# Side-chain changes in a nanobody against an Arthrobacter HPt domain-containing protein

Target, an HPt domain-containing protein from Arthrobacter: MCGRPIDGQEGGSNMPKVAPLVSLEALRRLAAELEDEETCRTFVGSFIGTWDERQARLRQAIQASDAKAAMDVVLSVKVSSAMAGAGRLSQLAGNLQVMLLRLGEDIRTSCTMDLFEEIRACGCATMVQLQADYLEPQTGDRGI

Starting nanobody, numbered sequentially along the chain: EVQLVESGGGLVQAGGSLRLSCVASGITFINGARAWYRQPPGNERDWVATILGGHAMYADSVKGRFTVSRDNAKNTLYLQMNSLEPEDTATYYCWDIDRAIWGQGTLVTVSS

Modelled complex:
């Protein structure tokens, strides 16, 4: 079986704490470091806007057993999620990175697909929350 | 389609300098974070530097020796590498973080 339980049995009280879905405090720190709120907002917009393509590419890479392509996307998700305050998504991507490194070239497994589905669901929830809590209502006022 | 093309790699003696370029083509926008990574022979890719907006961050091992800059009008990312050491030998990759697009890499070999 995979190195992690599928249904949430996580080995009792010794498990690391689950990272939050979105940290607005992390985004405030990024904006302060940049001294540029608009750059931070543009980055978050790009992070959201590229998600569907990235998750589709990751699925395709795993289904084709293309370890290099999968690693490329996993690293992108891990790093950009950490920058965007999406710690849970970043943690899940890091878990997949470790799994891919262990598996080498034959990465099409049920464990890999299960973790991909966790990443997909978490990513979708993350993007909704970033849109609602960080970008709106300013984004919502622009279109018809 | 978006492509990233690195150039400027080569063989250089320790203490020398190189400037790497990464030109993006086919991009409909140039927003987001860009980075340089390097992969020493037989090792994983290591982070070198990231630039977002006008701000750059560096790995401790290259601080003070490497400088990242961006020319948005030319869609180009630069890495100026000074005081090169044999441990800097690696293939250097330009990365569009949000789109998960890597360049093909440019080899830097630093001889002692």
């Amino acid at each position: 079986m995979c190195g992690r339980p599928i249904d949430g049995q996580e080995g009792g009280s010794n498990m690391p704490k689950v990272a939050p879905l979105v940290s607005l405090e992390a985004l405030r720190r990024l904006a302060a470091e940049l001294e540029d709120e608009e750059t931070c907002r543009t980055f978050v917009g790009s992070f959201i806007g590229t998600w569907d393509e990235r998750q589709a590419r990751l699925r395709q890479a795993i289904q084709a057993s293309d370890a290099k392509a999968a690693m490329d996307v996993v690293l992108s998700v891990k790093v950009s999620s950490a920058m965007a305050g999406a710690g849970r998504l970043s943690q899940l991507a890091g878990n997949l990175q470790v799994m891919l490194l262990r598996l080498g070239e034959d990465i099409r497994t049920s464990c890999t697909m299960d973790l991909f589905e966790e990443i997909r669901a978490c990513g979708c929830a993350t993007m909704v929350q970033l849109q609602a809590d960080y970008l709106e209502p300013q984004t919502g006022d622009r279109g018809i | 389609e978006v492509q990233l093309v690195e150039s400027g790699g080569g063989l250089v003696q320790a203490g020398g300098s190189l400037r790497l370029s990464c030109v993006a083509s086919g991009i409909t926008f140039i927003n987001g974070a860009r980075a340089w990574y390097r992969q020493p022979p037989g090792n994983e890719r290591d982070w070198v530097a990231t630039i977002l907006g006008g701000h750059a961050m560096y790995a401790d091992s290259v601080k003070g020796r490497f400088t990242v800059s961006r020319d948005n009008a030319k869609n180009t990312l630069y890495l100026q590498m000074n005081s090169l050491e044999p441990e800097d030998t690696a293939t250097y990759y330009c990365w569009d973080i949000d789109r998960a697009i890597w360049g093909q890499g440019t080899l830097v070999t630093v001889s002692s």

All structures and binding outcomes here were computed, not measured.

## Variant 1: I97E

The predicted binding outlook for I97E was negative, so the starting design stayed. In the binder's CDR3, Ile97 had packed against target Val79 and Ser80 and made a backbone hydrogen bond to Ser76. Glu97 gave these up and lay against target Phe43. A charged carboxylate probably suited this largely nonpolar patch poorly.

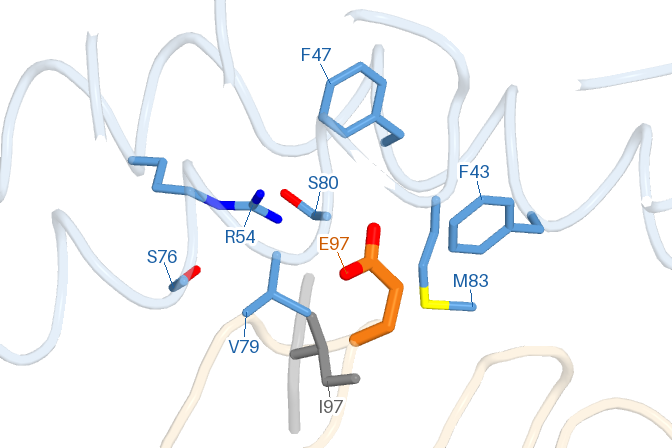
I97E near target Phe43, Ser76, Val79 and Ser80, with the old side chain gray, the new one orange and target residues blue. Throughout, dashed lines are the polar contacts of just the one model drawn; some don't hold up in repeat predictions, and the text doesn't count them.

## Variant 2: M57L

According to the prediction, M57L bound far worse than the starting design, and it was discarded. Met57 in CDR2 had only grazed target Glu33, and leucine made no consistent contact. Nearby, binder Leu52 traded target Thr39 for Met83. These small shifts did not explain so large a loss.

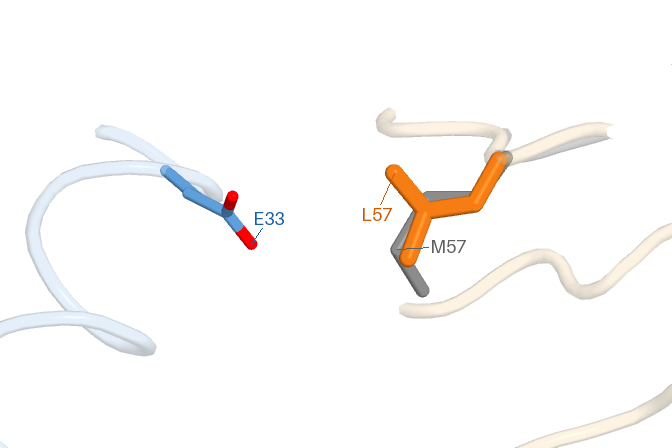
M57L beside target Glu33.

## Variant 3: H55L

With H55L, the binder appeared in the model to bind more tightly, and this became the best design so far. His55 in CDR2 had rested against target Leu34 and hydrogen-bonded to its backbone. Leucine instead packed against target Glu33, whose side chain has a nonpolar stem. The hydrogen bond was apparently dispensable.

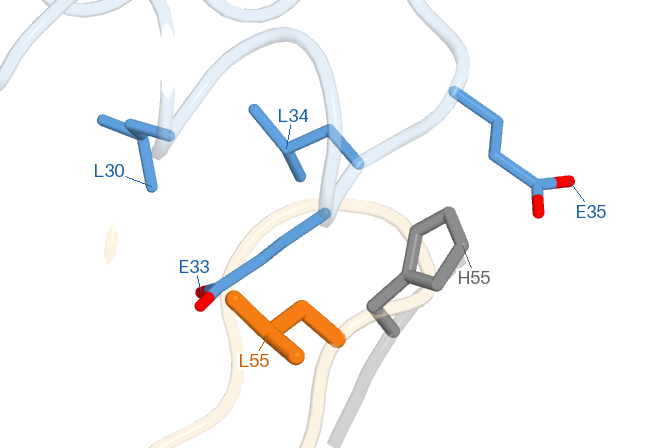
H55L near target Leu30, Glu33 and Leu34.

## Variant 4: L55G and D98N

Together, L55G and D98N were predicted to be neutral relative to the best design so far, and neither was kept. Gly55 lost the packing on target Glu33 and only brushed Leu34. In CDR3, Asn98 preserved the aspartate's hydrogen bonds to target Ser46, Thr50 and Arg54 and added contact with Phe47. A loss at one site may have offset a gain at the other, or both may have mattered little.

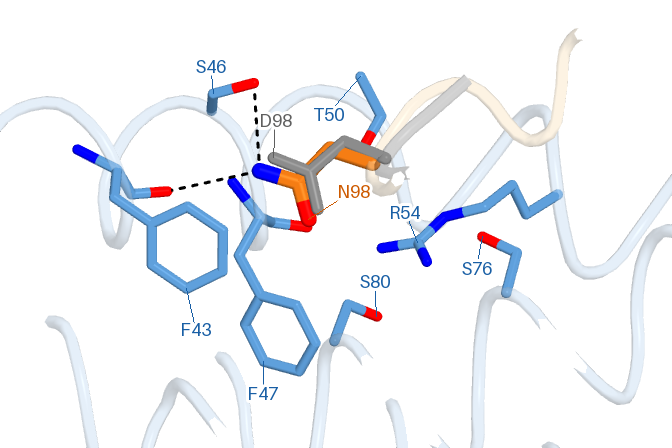
D98N among target Ser46, Phe47, Thr50 and Arg54.

## Variant 5: G53L

Relative to the best design so far, G53L seemed in the prediction to strongly disfavor complex formation, and it was dropped. Gly53 in CDR2 had lightly touched target Leu34 and Thr39. The variant could not be placed reliably on the target, so its contacts were unknown. Leucine may have strained a loop that benefited from glycine's flexibility.

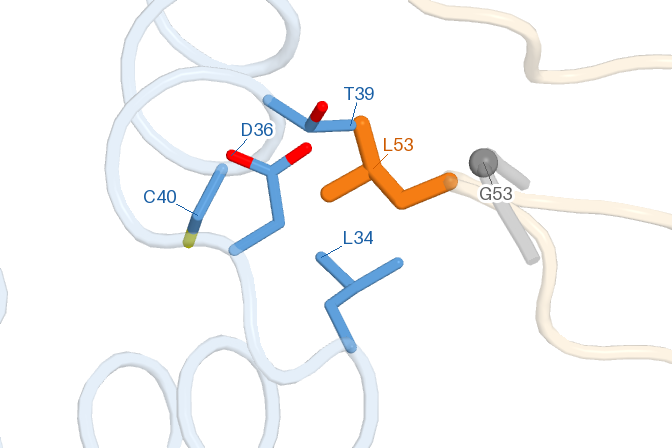
G53L laid onto the earlier design's pose, near target Leu34, Asp36 and Thr39.

## Variant 6: A33P

Predicted binding after A33P was far better than that of the best design so far, and the change joined H55L. Like alanine, Pro33 in CDR1 packed against target Phe43 and Met83. The difference lay nearby: binder Phe29 now reached target Thr42, Phe43 and Ser46, while binder Asn31 left Thr42. Proline restricts the backbone and may have held the loop in a shape that presented the aromatic ring.

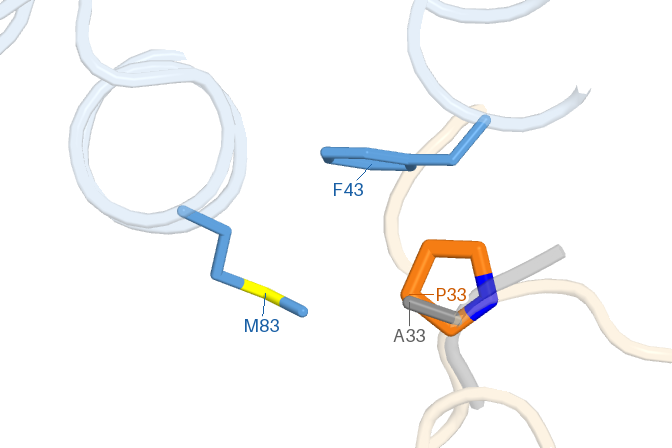
A33P beside target Phe43 and Met83.

## Variant 7: M57R

The computed outlook for M57R was neutral, and methionine stayed. Neither residue made lasting contact with the target from this CDR2 position. Arginine's tolerance fitted that location, although it left the earlier loss with leucine unexplained.

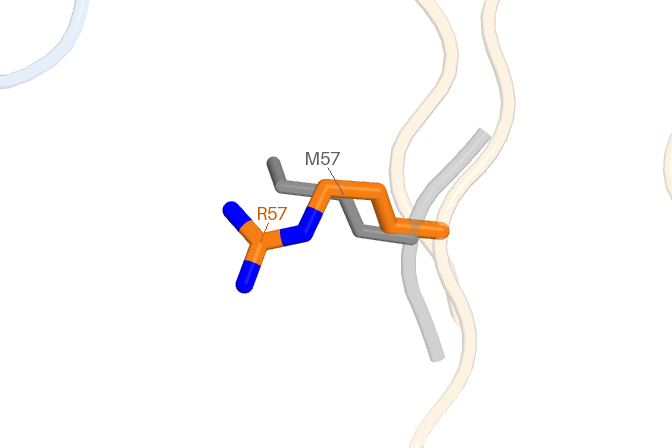
M57R, with no target residue close enough to be drawn.

## Variant 8: A100S

According to the prediction, A100S bound much like the best design so far, and it was not adopted. Ala100 in CDR3 had used its backbone to hydrogen-bond to target Arg57. Serine bonded to the backbone of target Asp72 instead, plausibly an even exchange of polar contacts.

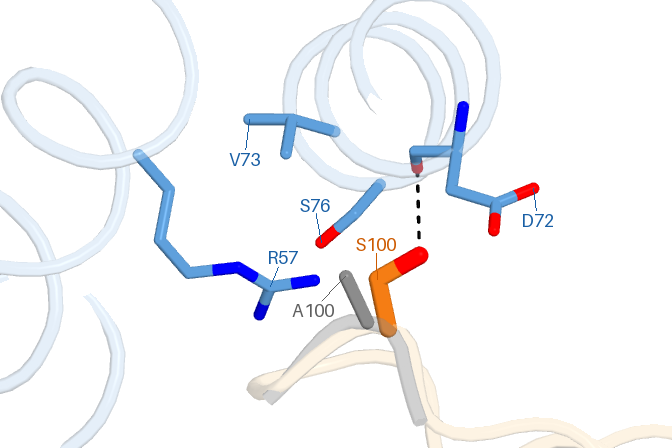
A100S near target Arg57 and Asp72.

## Variant 9: D98F and R99E

With D98F and R99E, the modelled binder appeared to bind more tightly, and both CDR3 changes were carried forward. Asp98 had hydrogen-bonded to target Ser46 and Arg54. Phenylalanine replaced those bonds with broad packing against target Phe43, Ser46, Phe47, Arg54 and Ser80, a pocket whose aromatic lining should suit a ring.

Glu99 retained the backbone hydrogen bond to target Arg57 but lost arginine's salt bridge with Glu53 and its contact with Thr50. Binder Asn31 also gained a hydrogen bond to target Thr39. The new packing was a plausible source of the gain, but this variant could not separate the two changes.

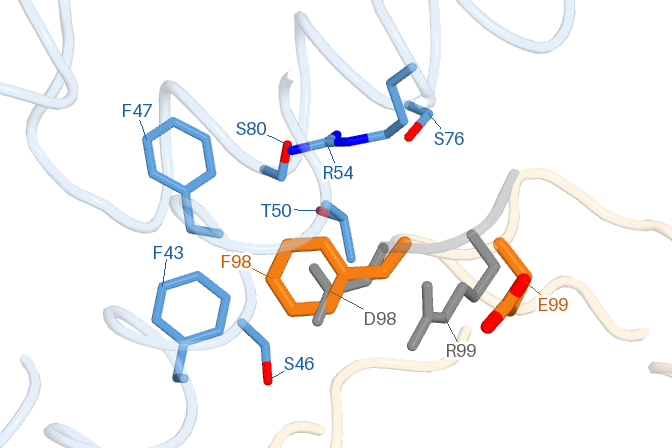
D98F and R99E, with target Phe43, Ser46, Phe47, Arg54 and Ser80.

## Variant 10: W95M

W95M was predicted to be neutral relative to the best design so far, so tryptophan remained. Trp95 in CDR3 had covered target Leu75 and Ser76, whereas methionine reached only Ser76. In the binder's framework, Trp102 lost its hydrogen bond to target Asp72, while Arg45 formed a salt bridge with that aspartate but approached the like-charged Lys68. These shifts may have balanced out.

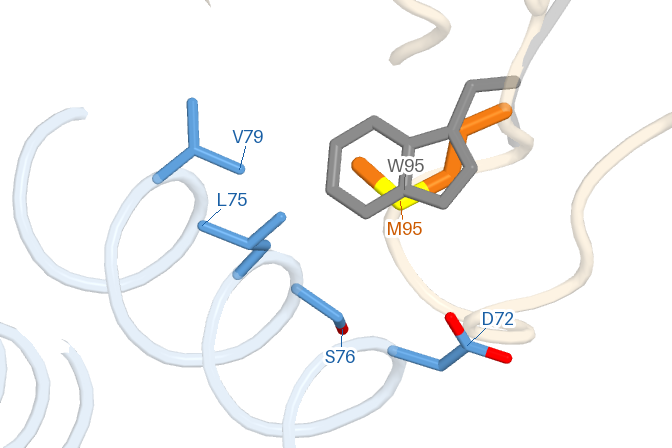
W95M near target Asp72, Leu75 and Ser76.

## Variant 11: G53D and F98L

In the model, G53D with F98L seemed to leave complex formation unaffected, and the best design so far stood. Asp53 settled against target Thr39, though close to the negative charge of Asp36. Leu98 still packed on target Phe43, Ser46 and Phe47 but fell short of Arg54 and Ser80. In this pairing, position 53 accepted a side chain and a smaller hydrophobic residue sufficed at 98.

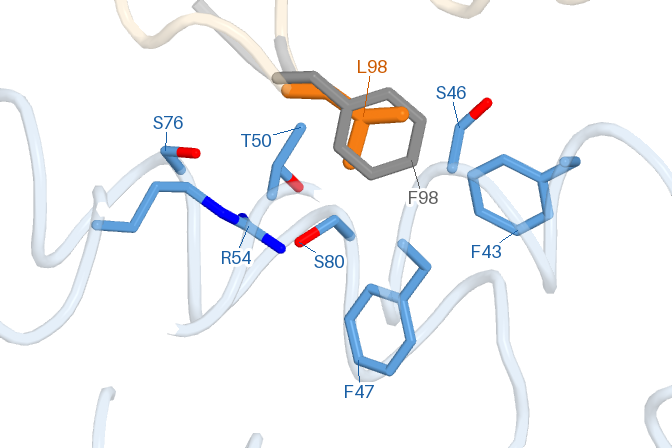
F98L near target Phe43, Ser46, Phe47, Arg54 and Ser80.

## Variant 12: L55Y

Expected binding after L55Y was on par with that of the best design so far, and leucine was retained. Leu55 by now packed against target Glu33 and Leu34, and tyrosine extended this to Leu30. The site evidently had room for a ring without rewarding it.

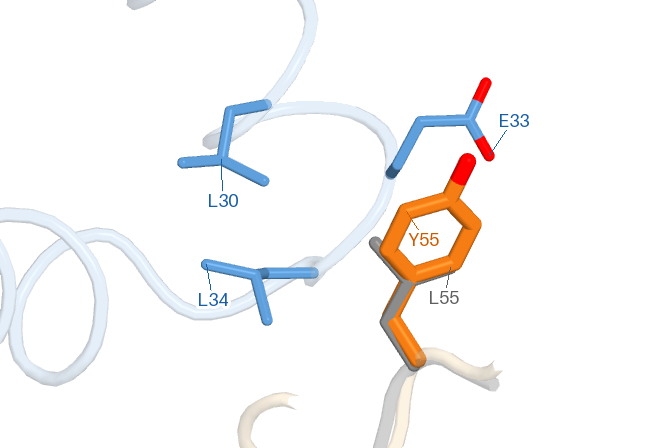
L55Y beside target Leu30, Glu33 and Leu34.

## Variant 13: F29Y

F29Y had a neutral predicted outlook and was set aside. Tyrosine preserved the CDR1 ring's contacts with target Thr42, Phe43 and Ser46 and added a hydrogen bond to the Phe43 backbone. Binder Asn31 meanwhile lost its bond to target Thr39, perhaps cancelling any benefit.

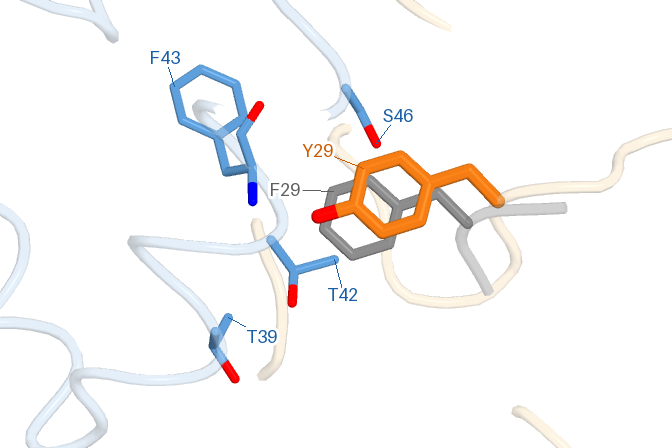
F29Y near target Thr39, Thr42, Phe43 and Ser46.

## Variant 14: F98N

The prediction had F98N binding worse than the best design so far, so phenylalanine stayed. Asparagine hydrogen-bonded to target Ser46 and, through its backbone, to Thr50 and Arg54, but of the ring's packing partners it kept only Phe43. Because binder Glu99 was unchanged, this variant isolated position 98 and suggested that nonpolar packing there was worth more than hydrogen bonds.

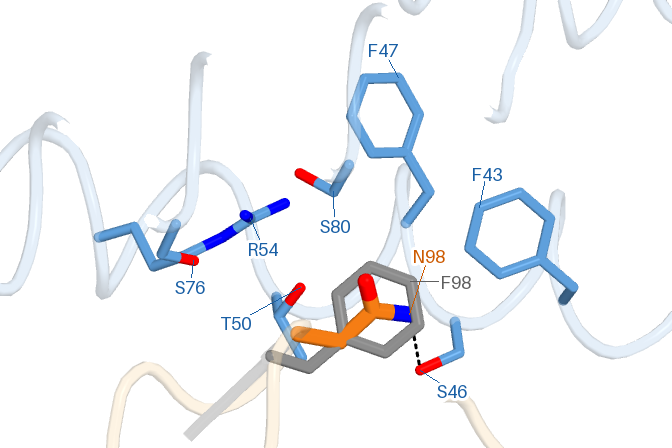
F98N among target Phe43, Ser46, Phe47, Thr50 and Arg54.

## Variant 15: G53S and A100N

With G53S and A100N, the binder appeared in the prediction to bind far less tightly, and both were discarded. Ser53, like glycine, only skimmed target Leu34 and Thr39. Asn100 exchanged the hydrogen bond to target Arg57 for one to the Asp72 backbone and pressed against Asp72 and Ser76.

Elsewhere, binder Trp102 and Asn31 lost their hydrogen bonds to target Asp72 and Thr39, respectively, and binder Phe98 lost contact with Arg54. Asparagine may have crowded CDR3, but neither change could be blamed alone.

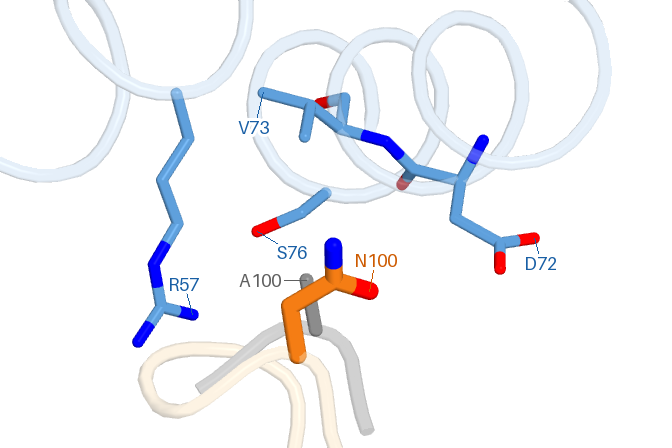
A100N near target Arg57, Asp72 and Ser76.

## Variant 16: F29Y and G53L

Together, F29Y and G53L were predicted to be detrimental relative to the best design so far, and they were not kept. Leu53 packed against target Thr39. Tyr29 moved from target Thr42 and Phe43 toward Thr50, keeping Ser46 and hydrogen-bonding to the Gly49 backbone, while binder Glu99 approached the like-charged target Glu53. Since F29Y alone had been neutral and G53L unfavorable in an earlier design, leucine was the likelier cause.

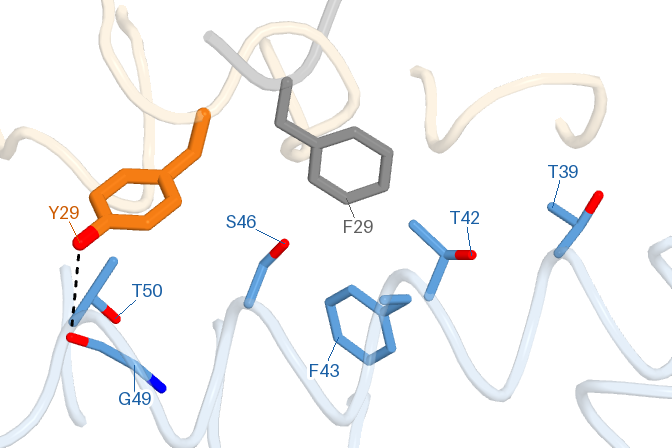
F29Y near target Thr42, Phe43, Ser46, Gly49 and Thr50.

## The final design

The best design overall was variant 9, carrying A33P, H55L, D98F and R99E. It was predicted to bind far better than the starting nanobody, with a confidently modelled interface.

Final sequence: EVQLVESGGGLVQAGGSLRLSCVASGITFINGPRAWYRQPPGNERDWVATILGGLAMYADSVKGRFTVSRDNAKNTLYLQMNSLEPEDTATYYCWDIFEAIWGQGTLVTVSS

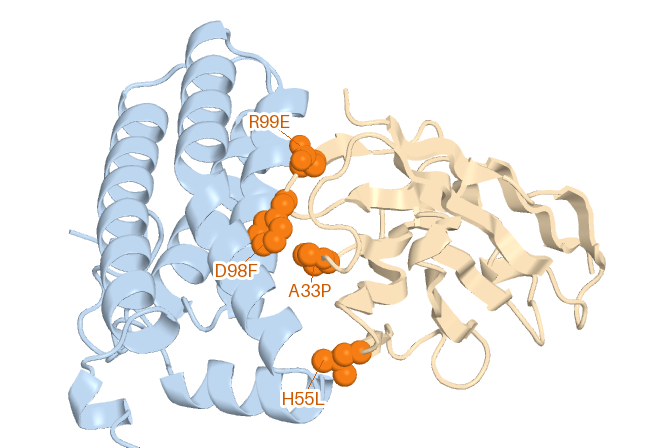
The final complex, with the target pale blue, the binder pale orange and the side chains that differ from the start as orange spheres.

## What the target wants from a binder

The predictions favored nonpolar coverage of the helical surface around target Phe43. Binder Phe29, Pro33, Leu52 and Phe98 all met that residue, while Ile97 covered target Val79 and Ser80. Proline was preferred to alanine at 33, either aromatic residue served at 29, and position 98 favored phenylalanine, with leucine tolerated alongside G53D. At 55, leucine or tyrosine suited target Glu33 and Leu34.

Around this core, binder Trp95 and Trp102 covered target Leu75, although methionine could stand in at 95. Hydrogen bonds ran from the CDR3 backbone to target Ser76 and Arg57, from binder Asn31 to target Thr39, and from binder Trp102 to target Asp72. Small residues, alanine or serine, sufficed at 100.

The predictions argued against glutamate at binder position 97, asparagine in place of Phe98, leucine at 53 or 57, and the pairing of Ser53 with Asn100. Glycine remained the safest choice at 53.